User: The target is a papain-like cysteine protease family protein from Gammaproteobacteria.

Target sequence: MKYFIETLKGLTVATALCIAFSGYAKADAFIDVPHFQQLTPVWCWVAAAQQVIAYKKGFLNTPQQCALVEATDGASLGMCCNFGHPGCVHTGNFTQVANLISYFGGSYSTYVLPANAFIIESTLQAGKPILAQIATGGSSTHVVVIRGIKMTPTPILLINDPMAPVPYEVPFINLASIWIDGIVIN

Starting minibinder: GRRRRIKIKIHGNSPEARFLYYILRNVARHMSREELEEFRRMWKEMFGVDFDFTVEEDADDEVEVEIVD

Here is the predicted structure of the unmutated complex.
């Protein structure tokens, strides 16, 4: 009886603390997607996939970026990781990202268009990462992971950008102004 | 820690330049001079946006970022 009651009290306190952090107003949502920087100038797609796989399966079950490229290309093991073949240094698209996340992370992707702060908030509150494809001003694109949003006084996104050494915050409107496409990872 | 003053001037006022403004405000203090130069090179290649920076060692610990035409 006493142990069961103390266990319930401990669970209640932990639940209340989780609720308090989750209750950062209806307006805020955050998920714990780890940040990995891209290892080559063109591997934003691989690094973004790697972050999501680690979120879904944990760090120890997440292949390194070069191995994810090998899997994408159907290359022999070690072609990218050990041999460093120049053909491994290439861009990738959302289909390749989604396929890596499905195969290694066990999660399917759903398109999200256009950029919408309320949809981002509700999606993150459900524990689902969002990948955004953003314009570069030319023919190429870049991929970032949205792991959080603060809604008030105006929406601020928490971004894991594979080009950056650390996560950053950016006003939603600034990301939306260069937003091309998005996928939700279920 | 080591205190540094980092001043950054972003060239142009495109949407990409305004996006970079917020990025550098958050991340520049976490980058060595060499990392800033590599980031500059990568960003210019990918987004066509350039910036200049100076790093002053043993100074006020601050990061200033501005957009210039």
């Amino acid at each position: 009886m006493k142990y069961f009651i103390e266990t319930l009290k401990g669970l209640t306190v932990a639940t209340a603390l989780c609720i308090a952090f989750s209750g950062y107003a209806k307006a805020d949502a955050f998920i714990d997607v780890p940040h990995f920087q891209q290892l080559t100038p063109v591997w934003c797609w691989v690094a973004a996939a790697q972050q999501v796989i680690a979120y879904k399966k944990g760090f120890l079950n997440t292949p390194q970026q070069c191995a994810l490229v090998e899997a994408t290309d159907g290359a022999s093991l070690g072609m990218c990781c050990n041999f460093g073949h120049p053909g491994c240094v290439h861009t990738g698209n959302f289909t390749q990202v989604a396929n890596l996340i499905s195969y290694f992370g066990g999660s399917y992707s759903t398109y999200v268009l256009p950029a919408n702060a309320f949809i981002i908030e509700s999606t993150l509150q459900a524990g689902k990462p969002i990948l955004a494809q953003i314009a570069t001003g030319g023919s190429s694109t870049h991929v970032v992971v949205i792991r959080g949003i603060k809604m008030t006084p105006t929406p601020i996104l928490l971004i894991n950008d594979p080009m950056a050494p650390v996560p950053y915050e950016v006003p939603f409107i600034n990301l939306a102004s260069i937003w091309i496409d998005g996928i939700v990872i279920n | 820690g080591r205190r540094r003053r980092i001043k950054i001037k972003i060239h142009g006022n495109s949407p990409e330049a305004r996006f970079l403004y917020y990025i550098l405000r958050n991340v520049a203090r976490h980058m060595s001079r060499e990392e800033l130069e590599e980031f500059r090179r990568m960003w210019k290649e990918m987004f066509g946006v350039d910036f200049d920076f100076t790093v002053e060692e043993d100074a006020d610990d601050e990061v200033e970022v501005e957009i210039v035409d």

Advisor: All structures and outcomes here are computed predictions, not measurements, and real binding may differ.

User: The first round changes M46F in the binder. What happens?

Advisor: M46F is expected to hurt. In the starting design, M46 on the binder's second helix lies against the target's T136, H142 and M163, and its backbone hydrogen-bonds to T136. With phenylalanine, the binder cannot be placed reliably. A flexible methionine may fit among these residues more easily than a rigid ring. The starting design remains the parent, the best design so far, on which the next change is made.

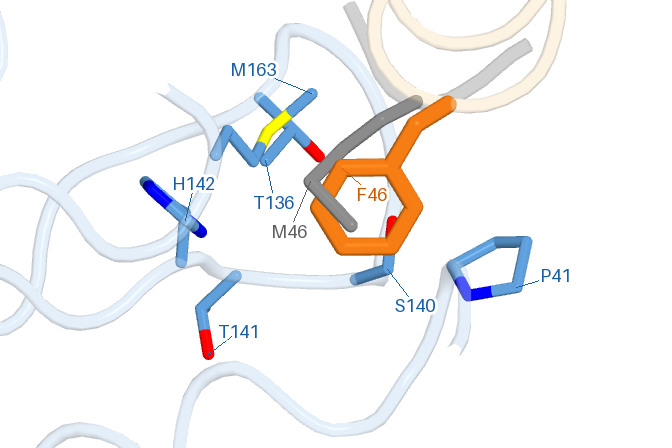
M46F near target T136, H142 and M163, with the old side chain in gray, the new one in orange and target residues in blue. The close-ups each come from a single predicted structure, whose polar contacts are dashed; some don't hold up in repeat predictions, and the text doesn't count them.

User: What about M31W?

Advisor: M31W comes out behind in the prediction. M31 sits in the loop between the binder's helices and rests on the target's P165. The variant has no dependable docked position, so its contacts are unknown, but tryptophan may be too bulky for this spot.

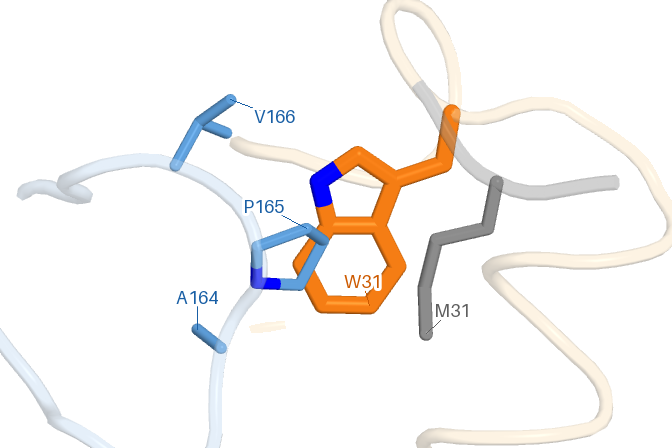
M31W beside target A164, P165 and V166.

User: And F47L?

Advisor: The predicted effect of F47L is negative. F47, on the second helix, meets the target's I134, A135, T136 and H142, whereas leucine leaves the binding mode uncertain. Leucine is also hydrophobic, which suggests that the size or flat shape of the ring matters too.

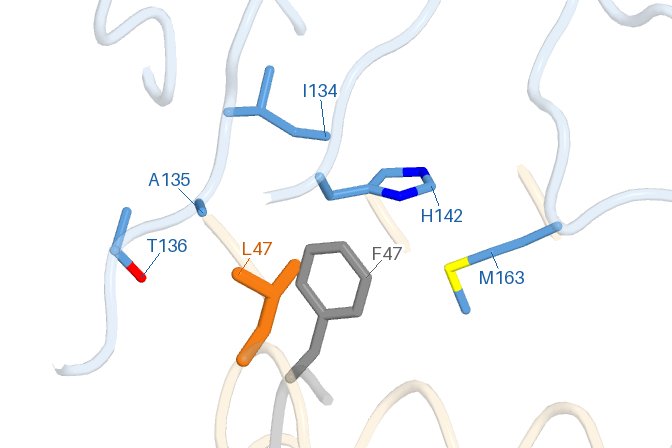
F47L with target I134, A135, T136 and H142.

User: How does V27I fare?

Advisor: V27I comes out far ahead in the prediction and becomes the parent. At this first-helix position, valine and isoleucine both touch the target's V166 and Y168. Elsewhere, binder N26 gains contact with target E169, binder E35 with target P165, and binder F39 with target A164. Binder H30 leaves target V166, and binder M46 leaves target H142. The extra carbon may fill the space better and adjust how both helices sit.

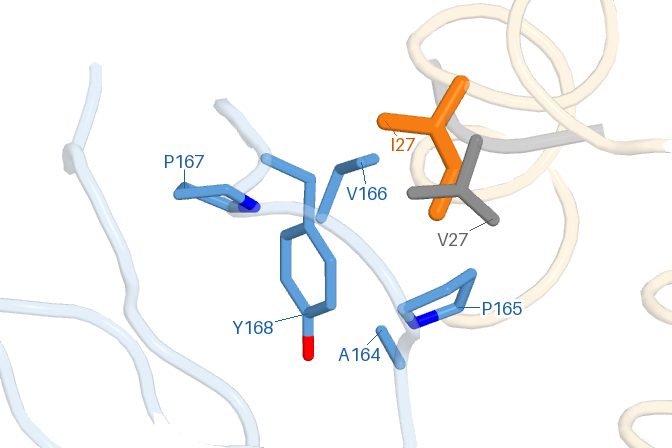
V27I alongside target V166, P167 and Y168.

User: With I27 in place, what does I23D do?

Advisor: I23D is expected to hurt badly. I23, on the first helix, leans on the target's Y168, and with aspartate no trustworthy complex emerges. A likely cause is the cost of taking a charged group out of water and setting it against an aromatic ring.

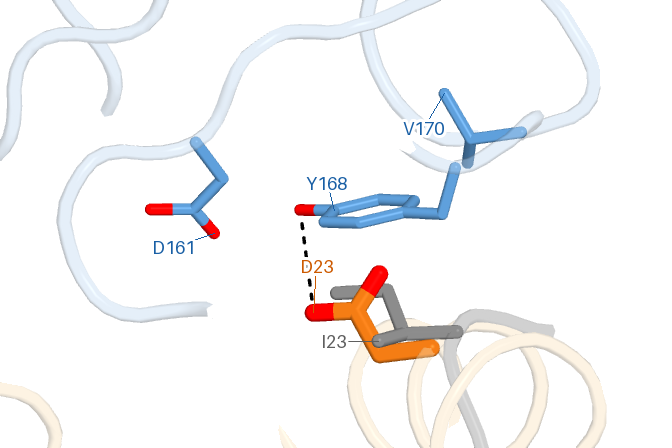
I23D near target D161, Y168 and V170.

User: And I23M at the same position?

Advisor: I23M falls far behind the parent in the prediction. Methionine still reaches the target's Y168, but the contacts that binder N26, E35 and F39 gained with V27I disappear. Instead, binder I27, H30 and M42 pick up target A164, V166 and P41, respectively. Taken with I23D, this suggests that both the nonpolar character and the branched shape of isoleucine count.

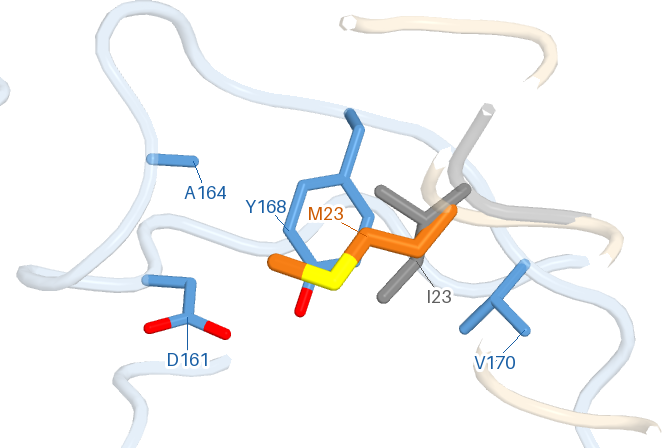
I23M with target D161, A164, Y168 and V170.

User: What comes of F47H?

Advisor: The predicted effect of F47H is strongly negative. Histidine keeps the contacts with target T136, H142 and M163 and adds a backbone-to-backbone hydrogen bond with G137, but it loses I134. Among other shifts, binder E35, F39 and M46 lose target P165, A164 and T136, respectively. Leucine is nonpolar and histidine is aromatic, yet this position seems to need both properties together.

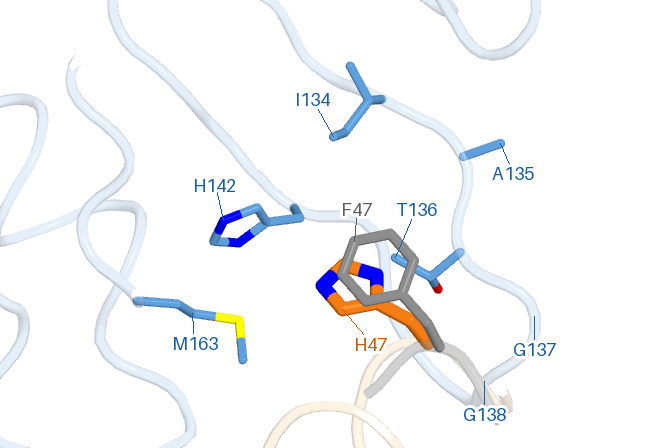
F47H among target I134, T136, G137, H142 and M163.

User: What happens with M42V?

Advisor: M42V is expected to hurt a great deal. M42, on the second helix, lies against the target's M163, and the valine variant has no reliable placement. Valine may be too short to reach, and its branching close to the backbone is generally less suited to a helix.

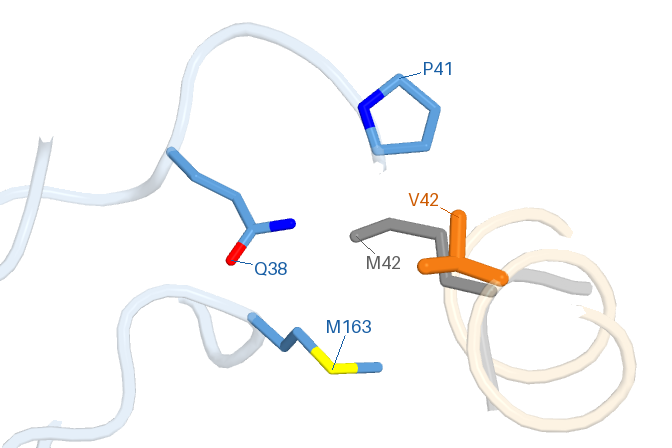
M42V near target Q38, P41 and M163.

User: And M42R?

Advisor: M42R comes out behind in the prediction, though by less than valine. Arginine only grazes the target's Q37, Q38 and M163. It has the length, but its charged tip is probably a poor substitute for the nonpolar contact between two methionines.

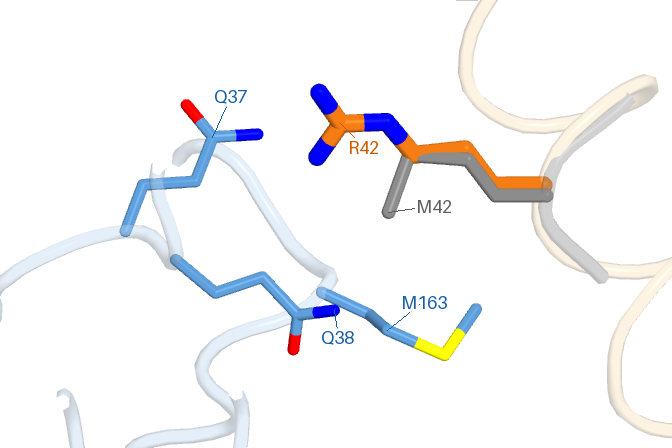
M42R beside target Q37, Q38 and M163.

User: What does F19P do?

Advisor: F19P has a large negative predicted effect. From the first helix, F19 covers a hydrophobic patch formed by the target's I134, Y168, V170, L175 and I178. With proline, the docking is unresolved. Proline removes the ring and cannot donate a helical backbone hydrogen bond, so both packing and helix may suffer.

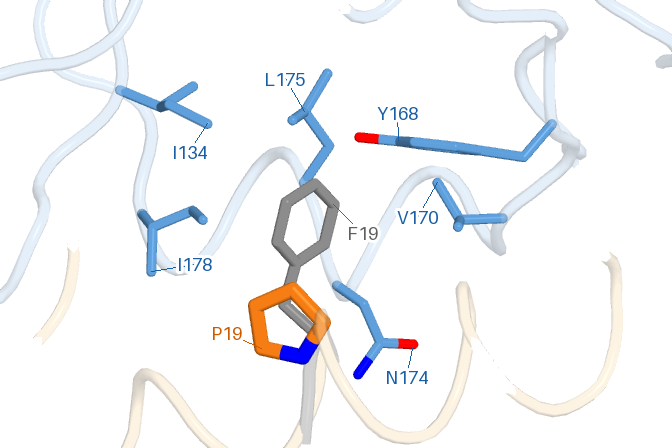
F19P laid onto the parent's pose, with target I134, Y168, V170, L175 and I178.

User: How about F19D?

Advisor: F19D also lands far behind in the prediction, again without a dependable complex. Aspartate offers a small charged group to the patch that phenylalanine covers. Together, these two rounds point to loss of the large hydrophobic side chain as the shared problem.

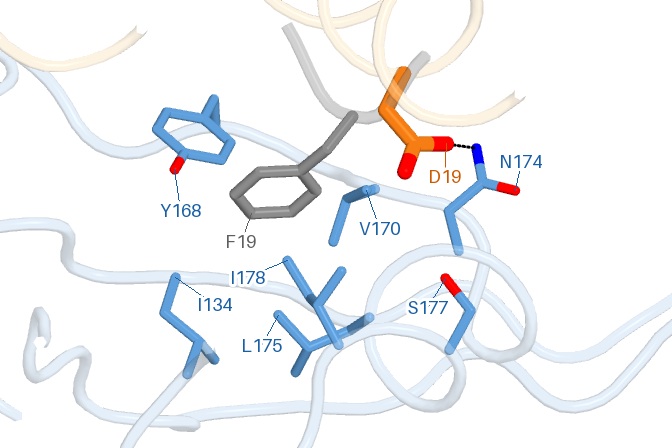
F19D with target I134, Y168, V170, L175 and I178.

User: Back in the loop, what about M31R?

Advisor: M31R is expected to hurt severely. The parent's methionine rests on the target's P165, while the arginine variant cannot be positioned with confidence. Since tryptophan also fares poorly, on the earlier parent, this site may prefer a slim, uncharged side chain.

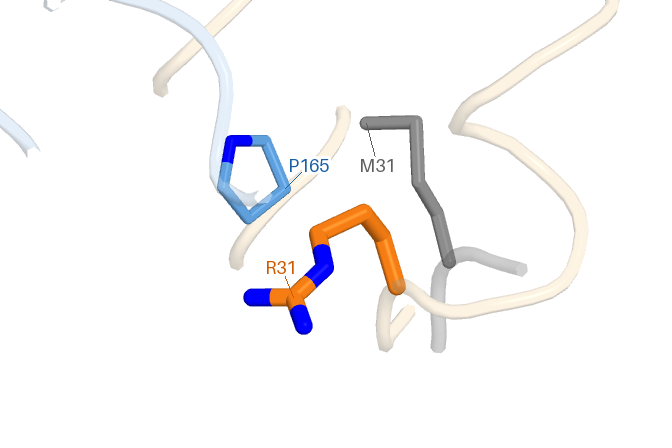
M31R next to target P165.

User: What is the effect of E16G?

Advisor: The predicted effect of E16G is negative. In the current parent, E16 on the first helix touches the target's T136, and glycine makes no consistent contact. Removing the side chain gives up that surface and may also loosen the helix.

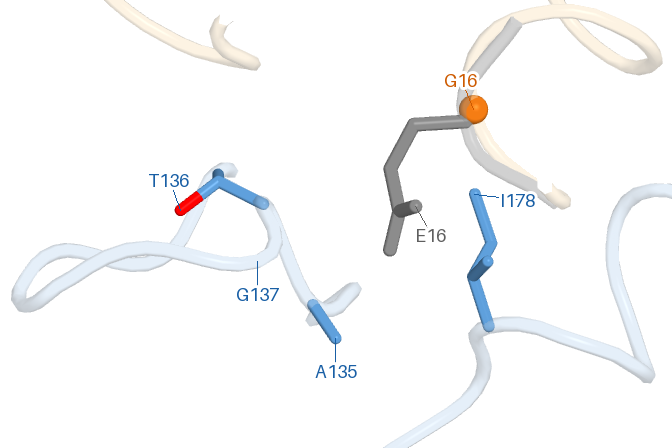
E16G near target A135, T136, G137 and I178.

User: And N26R?

Advisor: N26R comes out far behind in the prediction. N26, on the first helix, sits against the target's Y168 and E169 and hydrogen-bonds to the E169 backbone. Arginine merely brushes both residues and lacks that bond, and binder E35 loses target P165. Although arginine could in principle pair with the glutamate, a short amide that meets the strand's backbone appears to fit better.

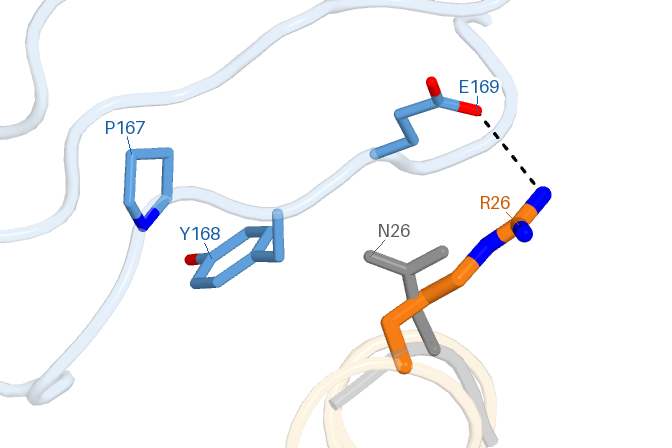
N26R alongside target P167, Y168 and E169.

User: How does E16Y fare?

Advisor: E16Y is expected to help, and it joins V27I in the new parent. Where glutamate touches only the target's T136, tyrosine spreads across A135, T136, G137 and I178 and hydrogen-bonds to the G137 backbone. The ring plausibly bridges the target's loop and the helix bearing I178, pairing a broad packing surface with a polar anchor.

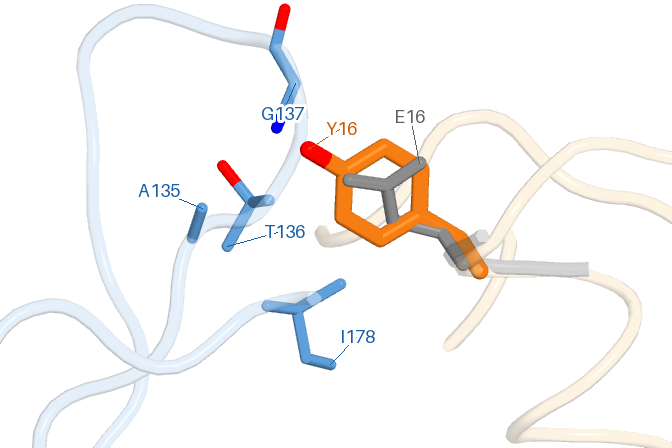
E16Y with target A135, T136, G137 and I178.

User: From that parent, what does Y16S do?

Advisor: The predicted effect of Y16S is strongly negative. Serine only skims the target's A135, T136 and I178, and the bond to G137 is gone. Binder F19 gains target N174 and the backbone of binder M46 bonds to target T136, but these do not compensate. A hydroxyl seems of little use here without the reach and surface of the ring.

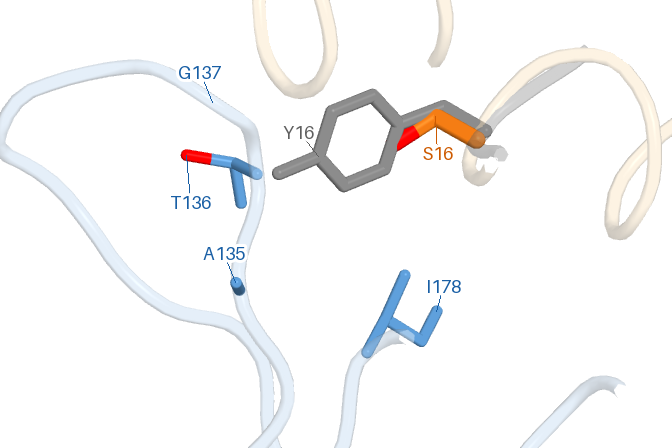
Y16S beside target A135, T136, G137 and I178.

User: What about F39N?

Advisor: F39N is expected to hurt greatly. F39, on the second helix, presses against the target's M163 and A164, whereas asparagine hardly reaches M163. Binder F19 also loses target Y168 and binder E35 loses target P165, while binder H30 regains target V166. A smaller, polar residue here may unsettle the seating of both helices.

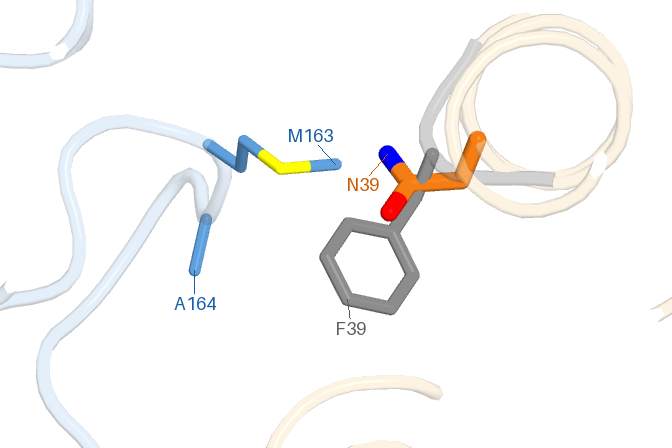
F39N near target M163 and A164.

User: Which design is best overall?

Advisor: The design carrying V27I and E16Y is best. It comes out far ahead of the start in the prediction, and its interface is modelled with confidence.

Final sequence: GRRRRIKIKIHGNSPYARFLYYILRNIARHMSREELEEFRRMWKEMFGVDFDFTVEEDADDEVEVEIVD

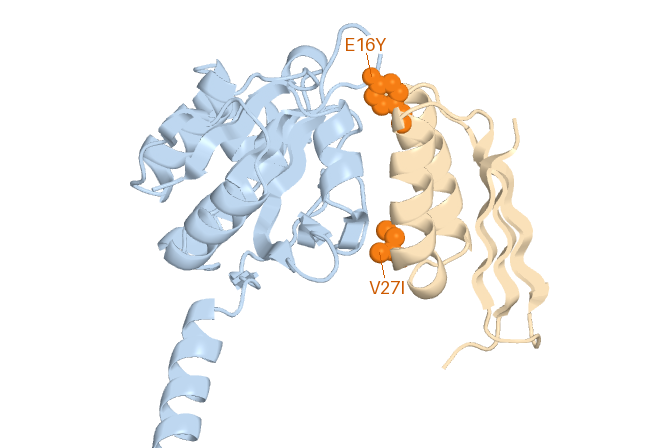
The whole final complex, with the target in pale blue, the binder in pale orange and the changed side chains, Y16 and I27, as orange spheres.

User: So what does this target want from a binder?

Advisor: The predictions favor a closely fitted, mostly hydrophobic face on two helices, with hydrogen bonds to the target's backbone. On the binder's first helix, that means tyrosine at 16 reaching target G137 and I178, and phenylalanine at 19 on the patch around target I134, V170 and L175. Isoleucines at 23 and 27 suit target Y168, and asparagine at 26 suits the backbone of target E169.

In the binder's loop and second helix, they favor methionine at 31 on target P165, with phenylalanines at 39 and 47 and flexible methionines at 42 and 46 gathered around target M163. Binder Y22 lies on target V170, P171 and N174, and binder E35 on target P165, but neither is varied, so their preferences remain open.

The predictions disfavor charged or polar replacements at the nonpolar positions, proline at 19, tiny residues at 16, arginine at 26, and bulky rings at 31 or 46. Hydrophobicity alone does not appear to be enough: I23M, M42V and F47L all preserve it and fall behind, while V27I adds a single carbon and brings the largest predicted gain.